# Mutating a nanobody against a PadR family regulator

The target is a PadR family transcriptional regulator from the TACK group of archaea, or possibly one domain of it. The site of interest spans parts of its helices and an adjoining loop.

Target sequence: MGTAYQRLVRKLTIENLWLYVMSILKKEPLYGYEIGEKIGKNFGFKPGKVTCYMVLYKLKSEGLITTKTVPGNSGGPQRKYYVITPEGEKALEKAKTFLRKLYQEL

Starting nanobody: QLQLVESGGGLVQAGGSLRLSCTASGRTDLIGWFRQGPGKEREFVALIDLEDGSIYYADSVKGRFTISRDNAKNTLYLQMNSLKSEDTAVYYCAAEPPSLDPKEEPDYWGKGTRVTVSS

Computed backbone of the complex, before any changes:
């Protein structure tokens, strides 16, 4: 099970990946394959692809993100990219406020 | 390391049914099915979160596909009913076992099983 600190880090990163996905998507729409790499670059941890897709579909089912499809260039495969919704922006801001309060009181 | 072995793929006529199986060699927290059709990107089909039992389906398969599991055999099933030509794809079992190091969060994939839906 690891140390208490290790469990905390996993709880606040991978097990709440939606926060980081939403933060990245607020800056710009992205293709699904880009999201894990951007999280690694911006936050210093690398989620697996299974977890990334699970989180994307869960967020979509909750109305916090949506998808758009772009035709493939010159006969290439269609591309699907993800966009944060106004409901998603509200959820992200609420989470950030909650985390700020926690940090200040610890 | 986690190993995933799919089976049950084959040729089936449109409107028919097929059941895919995935046997996992170890414990996992998330397991499910993805597929890749000709000329398409790999796409989500169905997923189960084994900690809370939540199940998620892609819109294109809701009402037609059902995910289930047999804990005694450590096996995940995908029951596919009312198959369409658009369901033709290689179906992959995928899982993410527990990890405490988010910098090293691997995901595991089976080799895939081919499903062909003919008219």

Numbering runs sequentially along each chain, without an antibody scheme. Every structure and binding outcome here comes from computation, not experiment.

On the target, loop residues F45 to G48 lead into a helix carrying K49, V50, T51, Y53, M54, Y57 and K58, with R10 and I14 nearby. Nanobody residues L30, F34, F44, L47 and Y56 lie against that helix, while the long CDR3 loop reaches its first turn, the target loop, R10 and I14.

Each candidate carries mutations in the parent, the best nanobody so far.

## E to F at position 96

Changing E to F at position 96, in CDR3, is computed to be unfavorable. The parent's glutamate hydrogen-bonds to target T51 and the backbone of G48 and T51. Phenylalanine cannot make those bonds, which may explain why the candidate has no reliable placement.

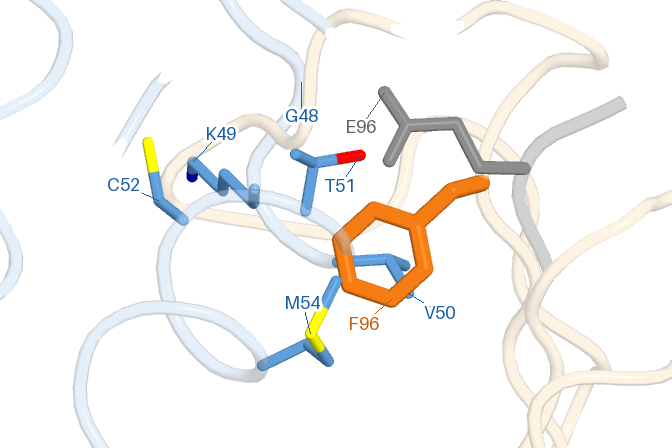
E to F at position 96, overlaid on the parent's pose near target G48, V50 and T51, with the old side chain gray, the new one orange and target residues blue. Throughout, dashed lines are the polar contacts of just the one model drawn; a bond that most other predictions lack is treated as absent in the text.

## L to Y at position 100, E to Y at position 104

With L to Y at position 100 and E to Y at position 104, the ranking is essentially unchanged. L100 rests against target M1, which Y100 only grazes, and neither residue at 104 holds a steady contact. Binder E96 and P102 lose some contacts, and the parent stays.

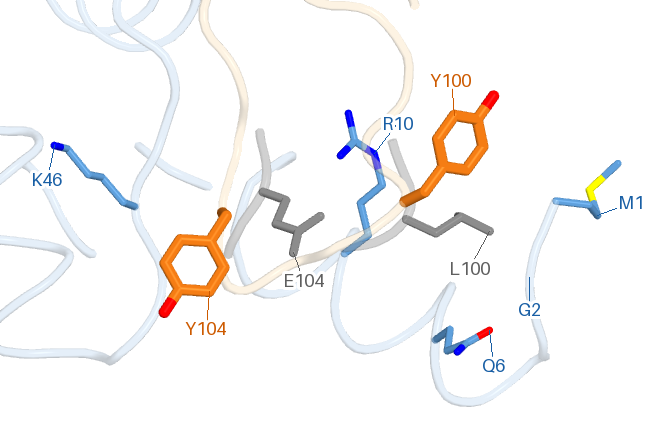
L to Y at position 100 and E to Y at position 104, with target M1, R10 and K46.

## E to Y at position 105, D to L at position 107

Pairing E to Y at position 105 with D to L at position 107 gives a candidate that ranks lower. In the parent, E105 forms a salt bridge with target R10, and D107 hydrogen-bonds to the backbone of K49 and V50. Losing the carboxylates may matter, but the new pose is too uncertain to interpret.

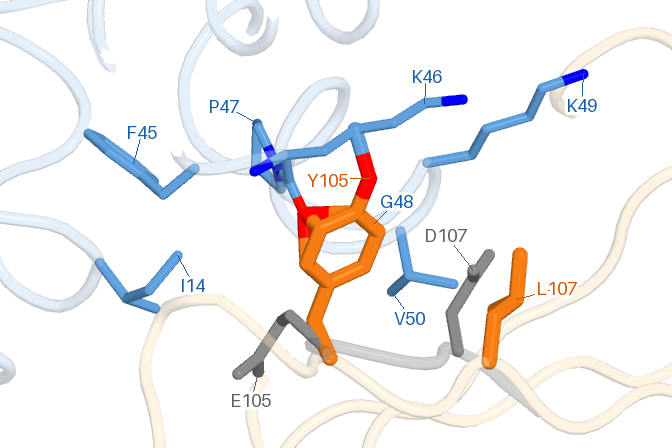
E to Y at position 105 and D to L at position 107, with target I14 and F45 to V50.

## E to D at position 105, D to P at position 107

The modelled interaction gets weaker with E to D at position 105 and D to P at position 107. No dependable pose emerges. Aspartate has less reach toward target R10, while proline restricts the loop and has no side-chain acceptor for the K49 and V50 backbone. Either could contribute.

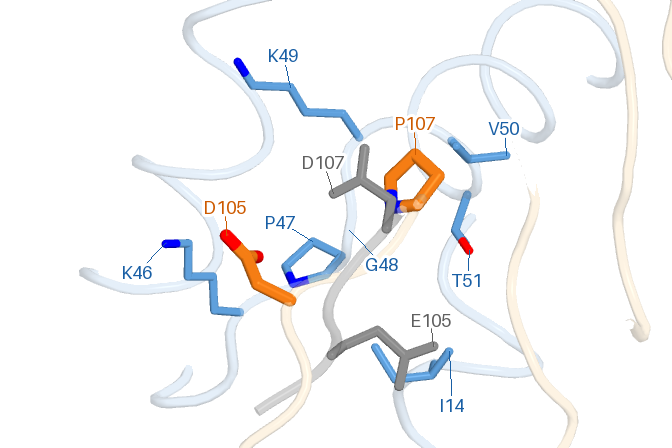
E to D at position 105 and D to P at position 107, overlaid on the parent's pose near target I14 and K46 to T51.

## E to W at positions 96 and 105

A candidate with E to W at both positions 96 and 105 is less likely to bind, by the model. Bulky rings replace the acids that engage target T51 and R10, and the placement becomes uncertain. Crowding and lost polar bonds are both plausible causes.

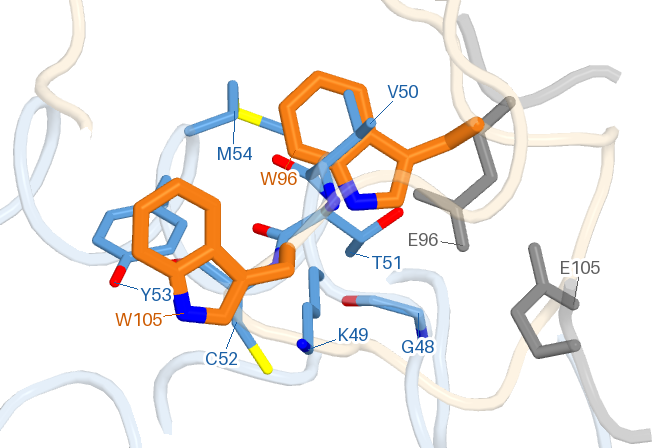
E to W at positions 96 and 105, overlaid on the parent's pose near target G48 to M54.

## L to T at position 47, S to G at position 99

Together, L to T at position 47 and S to G at position 99 rank lower. Framework residue L47 touches target M54 in the parent, and the S99 backbone hydrogen-bonds to R10. Threonine offers less hydrophobic surface and glycine may loosen CDR3, though there is no trustworthy pose to check either idea.

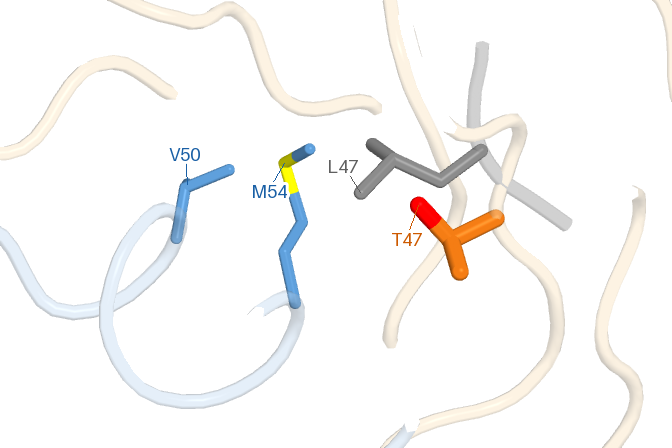
L to T at position 47, with target V50 and M54.

## D to Y at position 101

Mutating D to Y at position 101 weakens the modelled interaction. D101 has no steady target partner, and the candidate cannot be placed with confidence, so contacts do not explain the result.

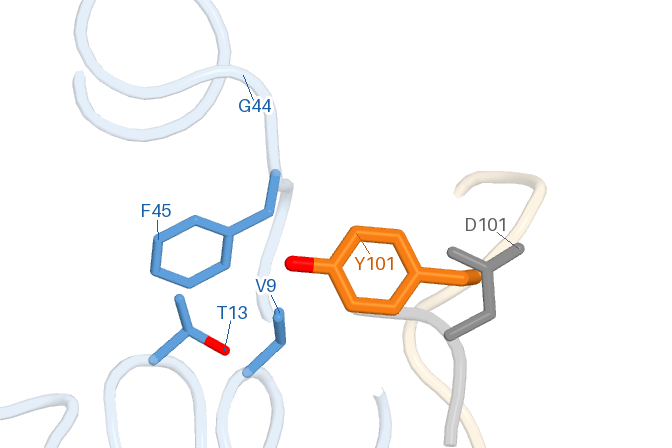
D to Y at position 101, with target V9, T13, G44 and F45.

## E to M at position 96, P to S at position 102

The combination of E to M at position 96 and P to S at position 102 is computed to be unfavorable, and its pose is unresolved. Methionine is a poor substitute in glutamate's hydrogen bonds, while serine removes a rigid ring that sits against target V9, I14 and F45. Their effects cannot be separated.

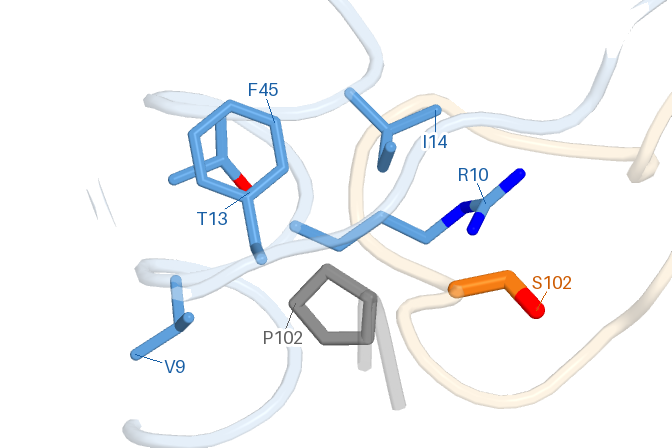
P to S at position 102, overlaid on the parent's pose near target V9, I14 and F45.

## L to M at position 47, D to E at position 107

The candidate with L to M at position 47 and D to E at position 107 ranks about level with the parent. M47 keeps leucine's contact with target M54 and adds V50 and Y53. E107 keeps the bond to the K49 backbone and gains a K49 salt bridge, but loses G48 and V50. Gains and losses may cancel, and neither mutation is kept.

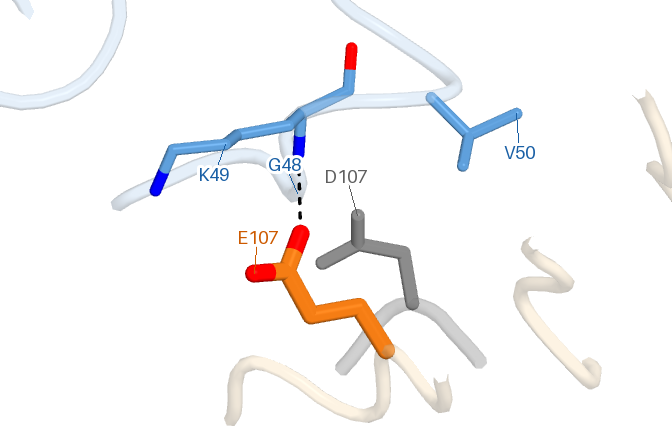
D to E at position 107, with target G48, K49 and V50.

## K to S at position 103

Changing K to S at position 103 is computed to be roughly neutral. Lysine only brushes target G44, F45 and K46, and serine brushes K46, so there seems little to lose.

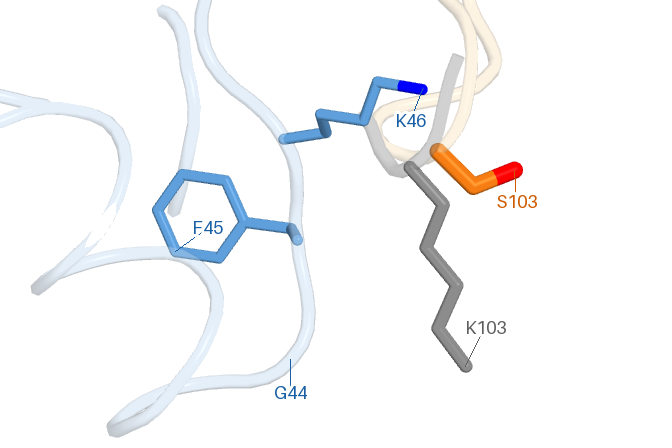
K to S at position 103, with target G44, F45 and K46.

## A to F at position 95

With A to F at position 95, the nanobody is less likely to bind, by the model. Alanine sits at the base of CDR3, just within reach of target V50. A phenyl ring may crowd that space, although the candidate's pose is too doubtful to tell.

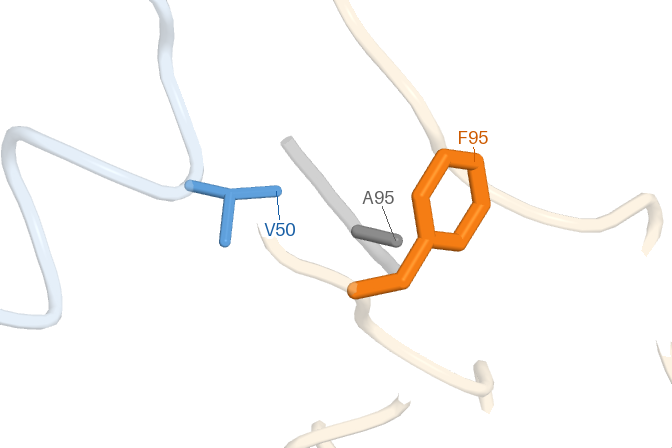
A to F at position 95, with target V50.

## E to S at position 105

The modelled interaction holds about steady after E to S at position 105. Serine loses the target R10 salt bridge and I14 contact, but retains P47 and the backbone-to-backbone bond with G48. Binder P102 also lets go of F45 and K46. The salt bridge appears dispensable, but the parent stays.

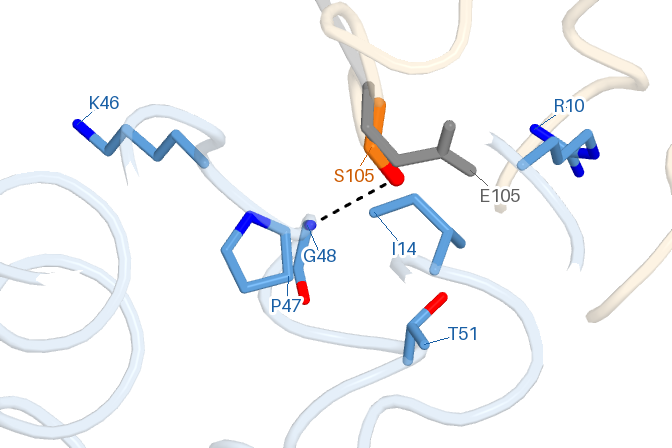
E to S at position 105, with target R10, I14, P47 and G48.

## E to D at position 105

On its own, E to D at position 105 leaves the ranking about the same. The shorter acid only skims glutamate's target partners R10, I14, P47 and G48, and binder E96 loses its bond to the T51 backbone. This tolerance suggests that the earlier pairing with P107 suffers from the proline or from the combination.

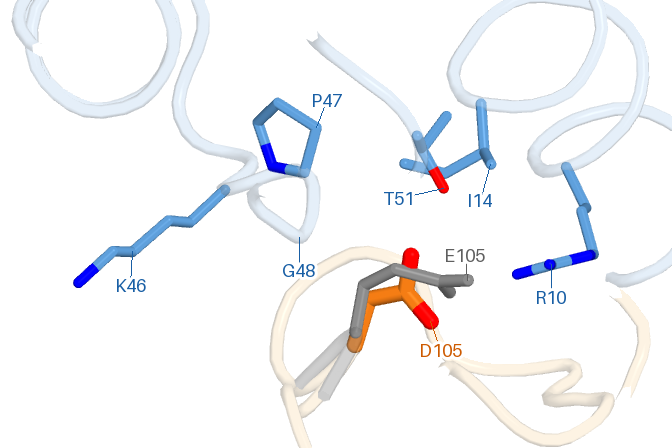
E to D at position 105, with target R10, I14, P47 and G48.

## E to D at position 96, L to Y at position 100

Introduced into the starting nanobody, E to D at position 96 and L to Y at position 100 make the modelled interaction far stronger. This candidate becomes the parent.

D96 still hydrogen-bonds to target T51, but its backbone partners change from G48 and T51 to V50 and T51. A helix's first turn exposes backbone NH groups, which may suit a short carboxylate. Position 100 leaves target M1 for R10 and I14, where tyrosine's ring can lie against arginine and a hydrophobic side chain.

The whole pose shifts. Binder F34 gains contact with target K49, K40 with P77, and L47 with Y53, while S99 loses its bond to R10 and P102 leaves V9 and F45. Neither mutation is tested alone, and Y100 brings no gain alongside Y104, so the credit belongs to the pair.

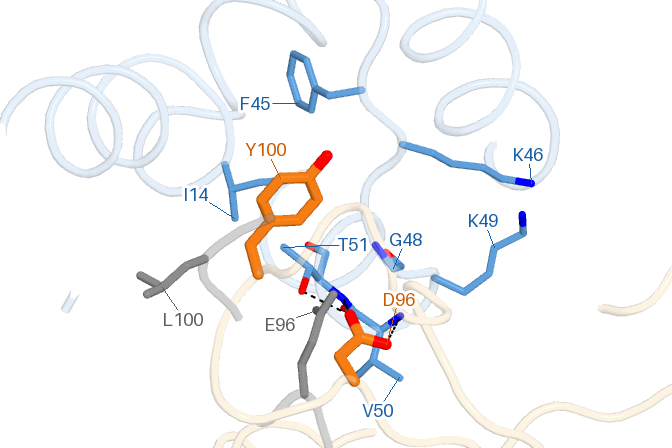
E to D at position 96 and L to Y at position 100, with target I14, G48, V50 and T51.

## D to Y at position 101, alongside D96 and Y100

In this parent, D to Y at position 101 ranks far lower. D101 still lacks a lasting target contact, and the candidate has no credible pose. Aspartate might support the loop's shape, but the contacts offer no explanation.

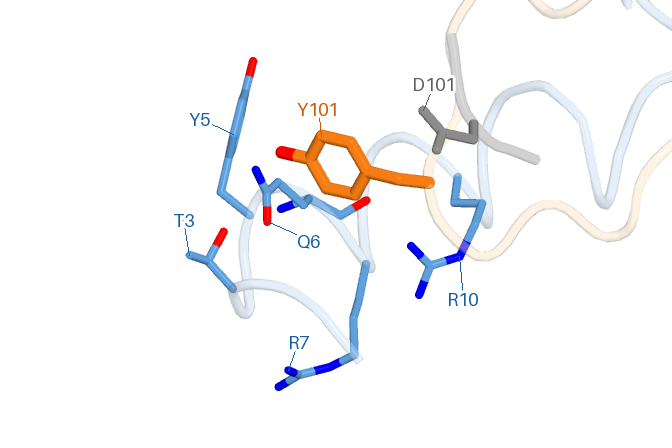
D to Y at position 101, overlaid on the parent's pose near target Q6, R7 and R10.

## Y to F at position 56

Changing Y to F at position 56, beside CDR2, is computed to be favorable, and F56 joins D96 and Y100 in the new parent. Tyrosine lies against target M54, Y57 and K58, whereas phenylalanine keeps Y57 and K58. Binder D49 and D52 gain salt bridges with K58, while D59 loses its bridge to target K60. Removing the hydroxyl may let K58 settle between the acids while the ring still supports its hydrocarbon stem.

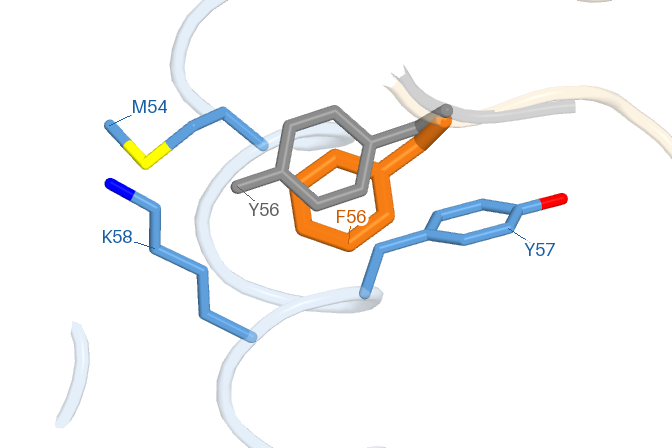
Y to F at position 56, with target M54, Y57 and K58.

## S to N at position 99, D to Q at position 107

Adding S to N at position 99 and D to Q at position 107 makes binding less likely, by the model. Position 99 stays peripheral, now grazing target M1 as well as R10. Q107 keeps the bond to the K49 backbone and trades contact with G48 for K49. Losing a negative charge beside that lysine may hurt, though the mutation is not isolated.

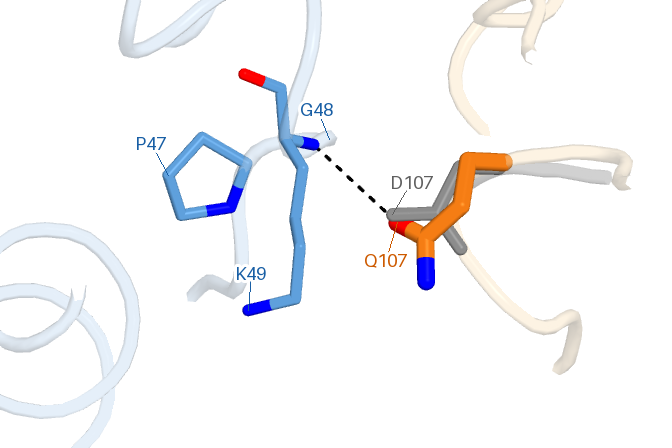
D to Q at position 107, with target P47, G48 and K49.

## D to Y at position 101, alongside F56, D96 and Y100

Here, D to Y at position 101 makes the modelled interaction much weaker. Unlike aspartate, tyrosine settles against target F45, but binder F34 loses K49 and P106 loses K46. An added aromatic contact can apparently cost more elsewhere than it supplies.

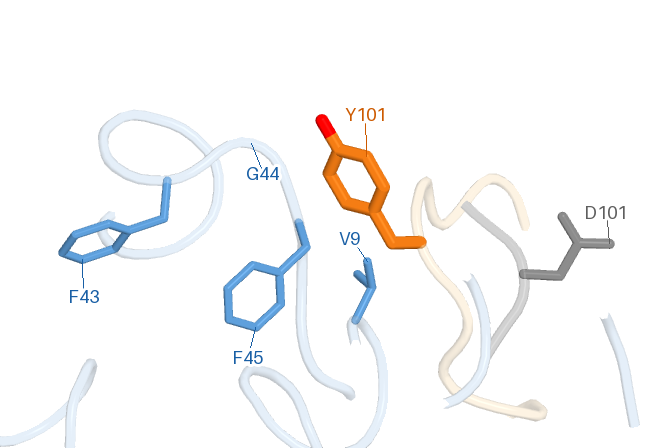
D to Y at position 101, with the parent overlaid on the candidate's pose near target V9, F43 and F45.

## K to S at position 103, alongside F56, D96 and Y100

With K to S at position 103, the candidate ranks about even with its parent. Neither side chain engages the target steadily, and lysine stays.

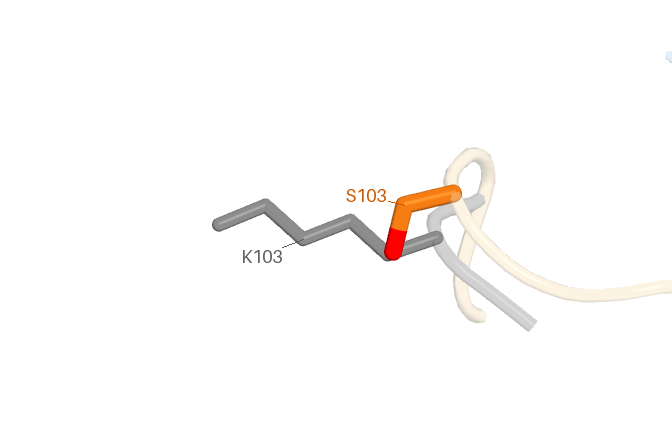
K to S at position 103, with no target residue close enough to draw.

## The resulting nanobody

The best design carries Y to F at position 56, E to D at position 96 and L to Y at position 100. It ranks far higher than the start, and its predicted interface is moderately confident.

Final sequence: QLQLVESGGGLVQAGGSLRLSCTASGRTDLIGWFRQGPGKEREFVALIDLEDGSIFYADSVKGRFTISRDNAKNTLYLQMNSLKSEDTAVYYCAADPPSYDPKEEPDYWGKGTRVTVSS

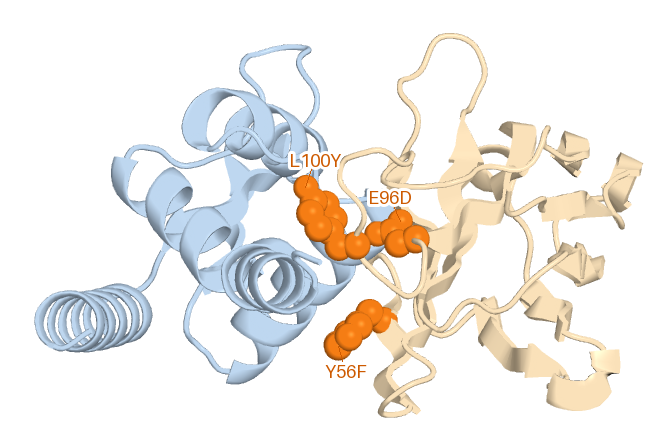
The final complex, with the target pale blue, the nanobody pale orange and its mutated side chains F56, D96 and Y100 as orange spheres.

## What this target wants from a binder

The predictions favor hydrophobic cover for target V50, Y53, M54 and Y57, supplied by binder L30, F34, F44, L47 and F56. Around that patch they favor acids facing lysines: binder D49 and D52 with target K58, and D59 with K80.

In CDR3, they favor a short acid at 96, bonded to the helix start at target V50 and T51, together with tyrosine at 100 against R10 and I14. An acid at 107 appears to suit the K49 backbone, while binder P106 and W109 rest against K46 and K49, respectively. Position 103 tolerates serine, and 105 tolerates serine or aspartate in the starting design.

The predictions argue against phenylalanine at 95 and against tyrosine at 101, which ranks lower in every parent. They also discourage large hydrophobic residues at 96 and uncharged ones at 107, although that evidence comes mostly from paired mutations.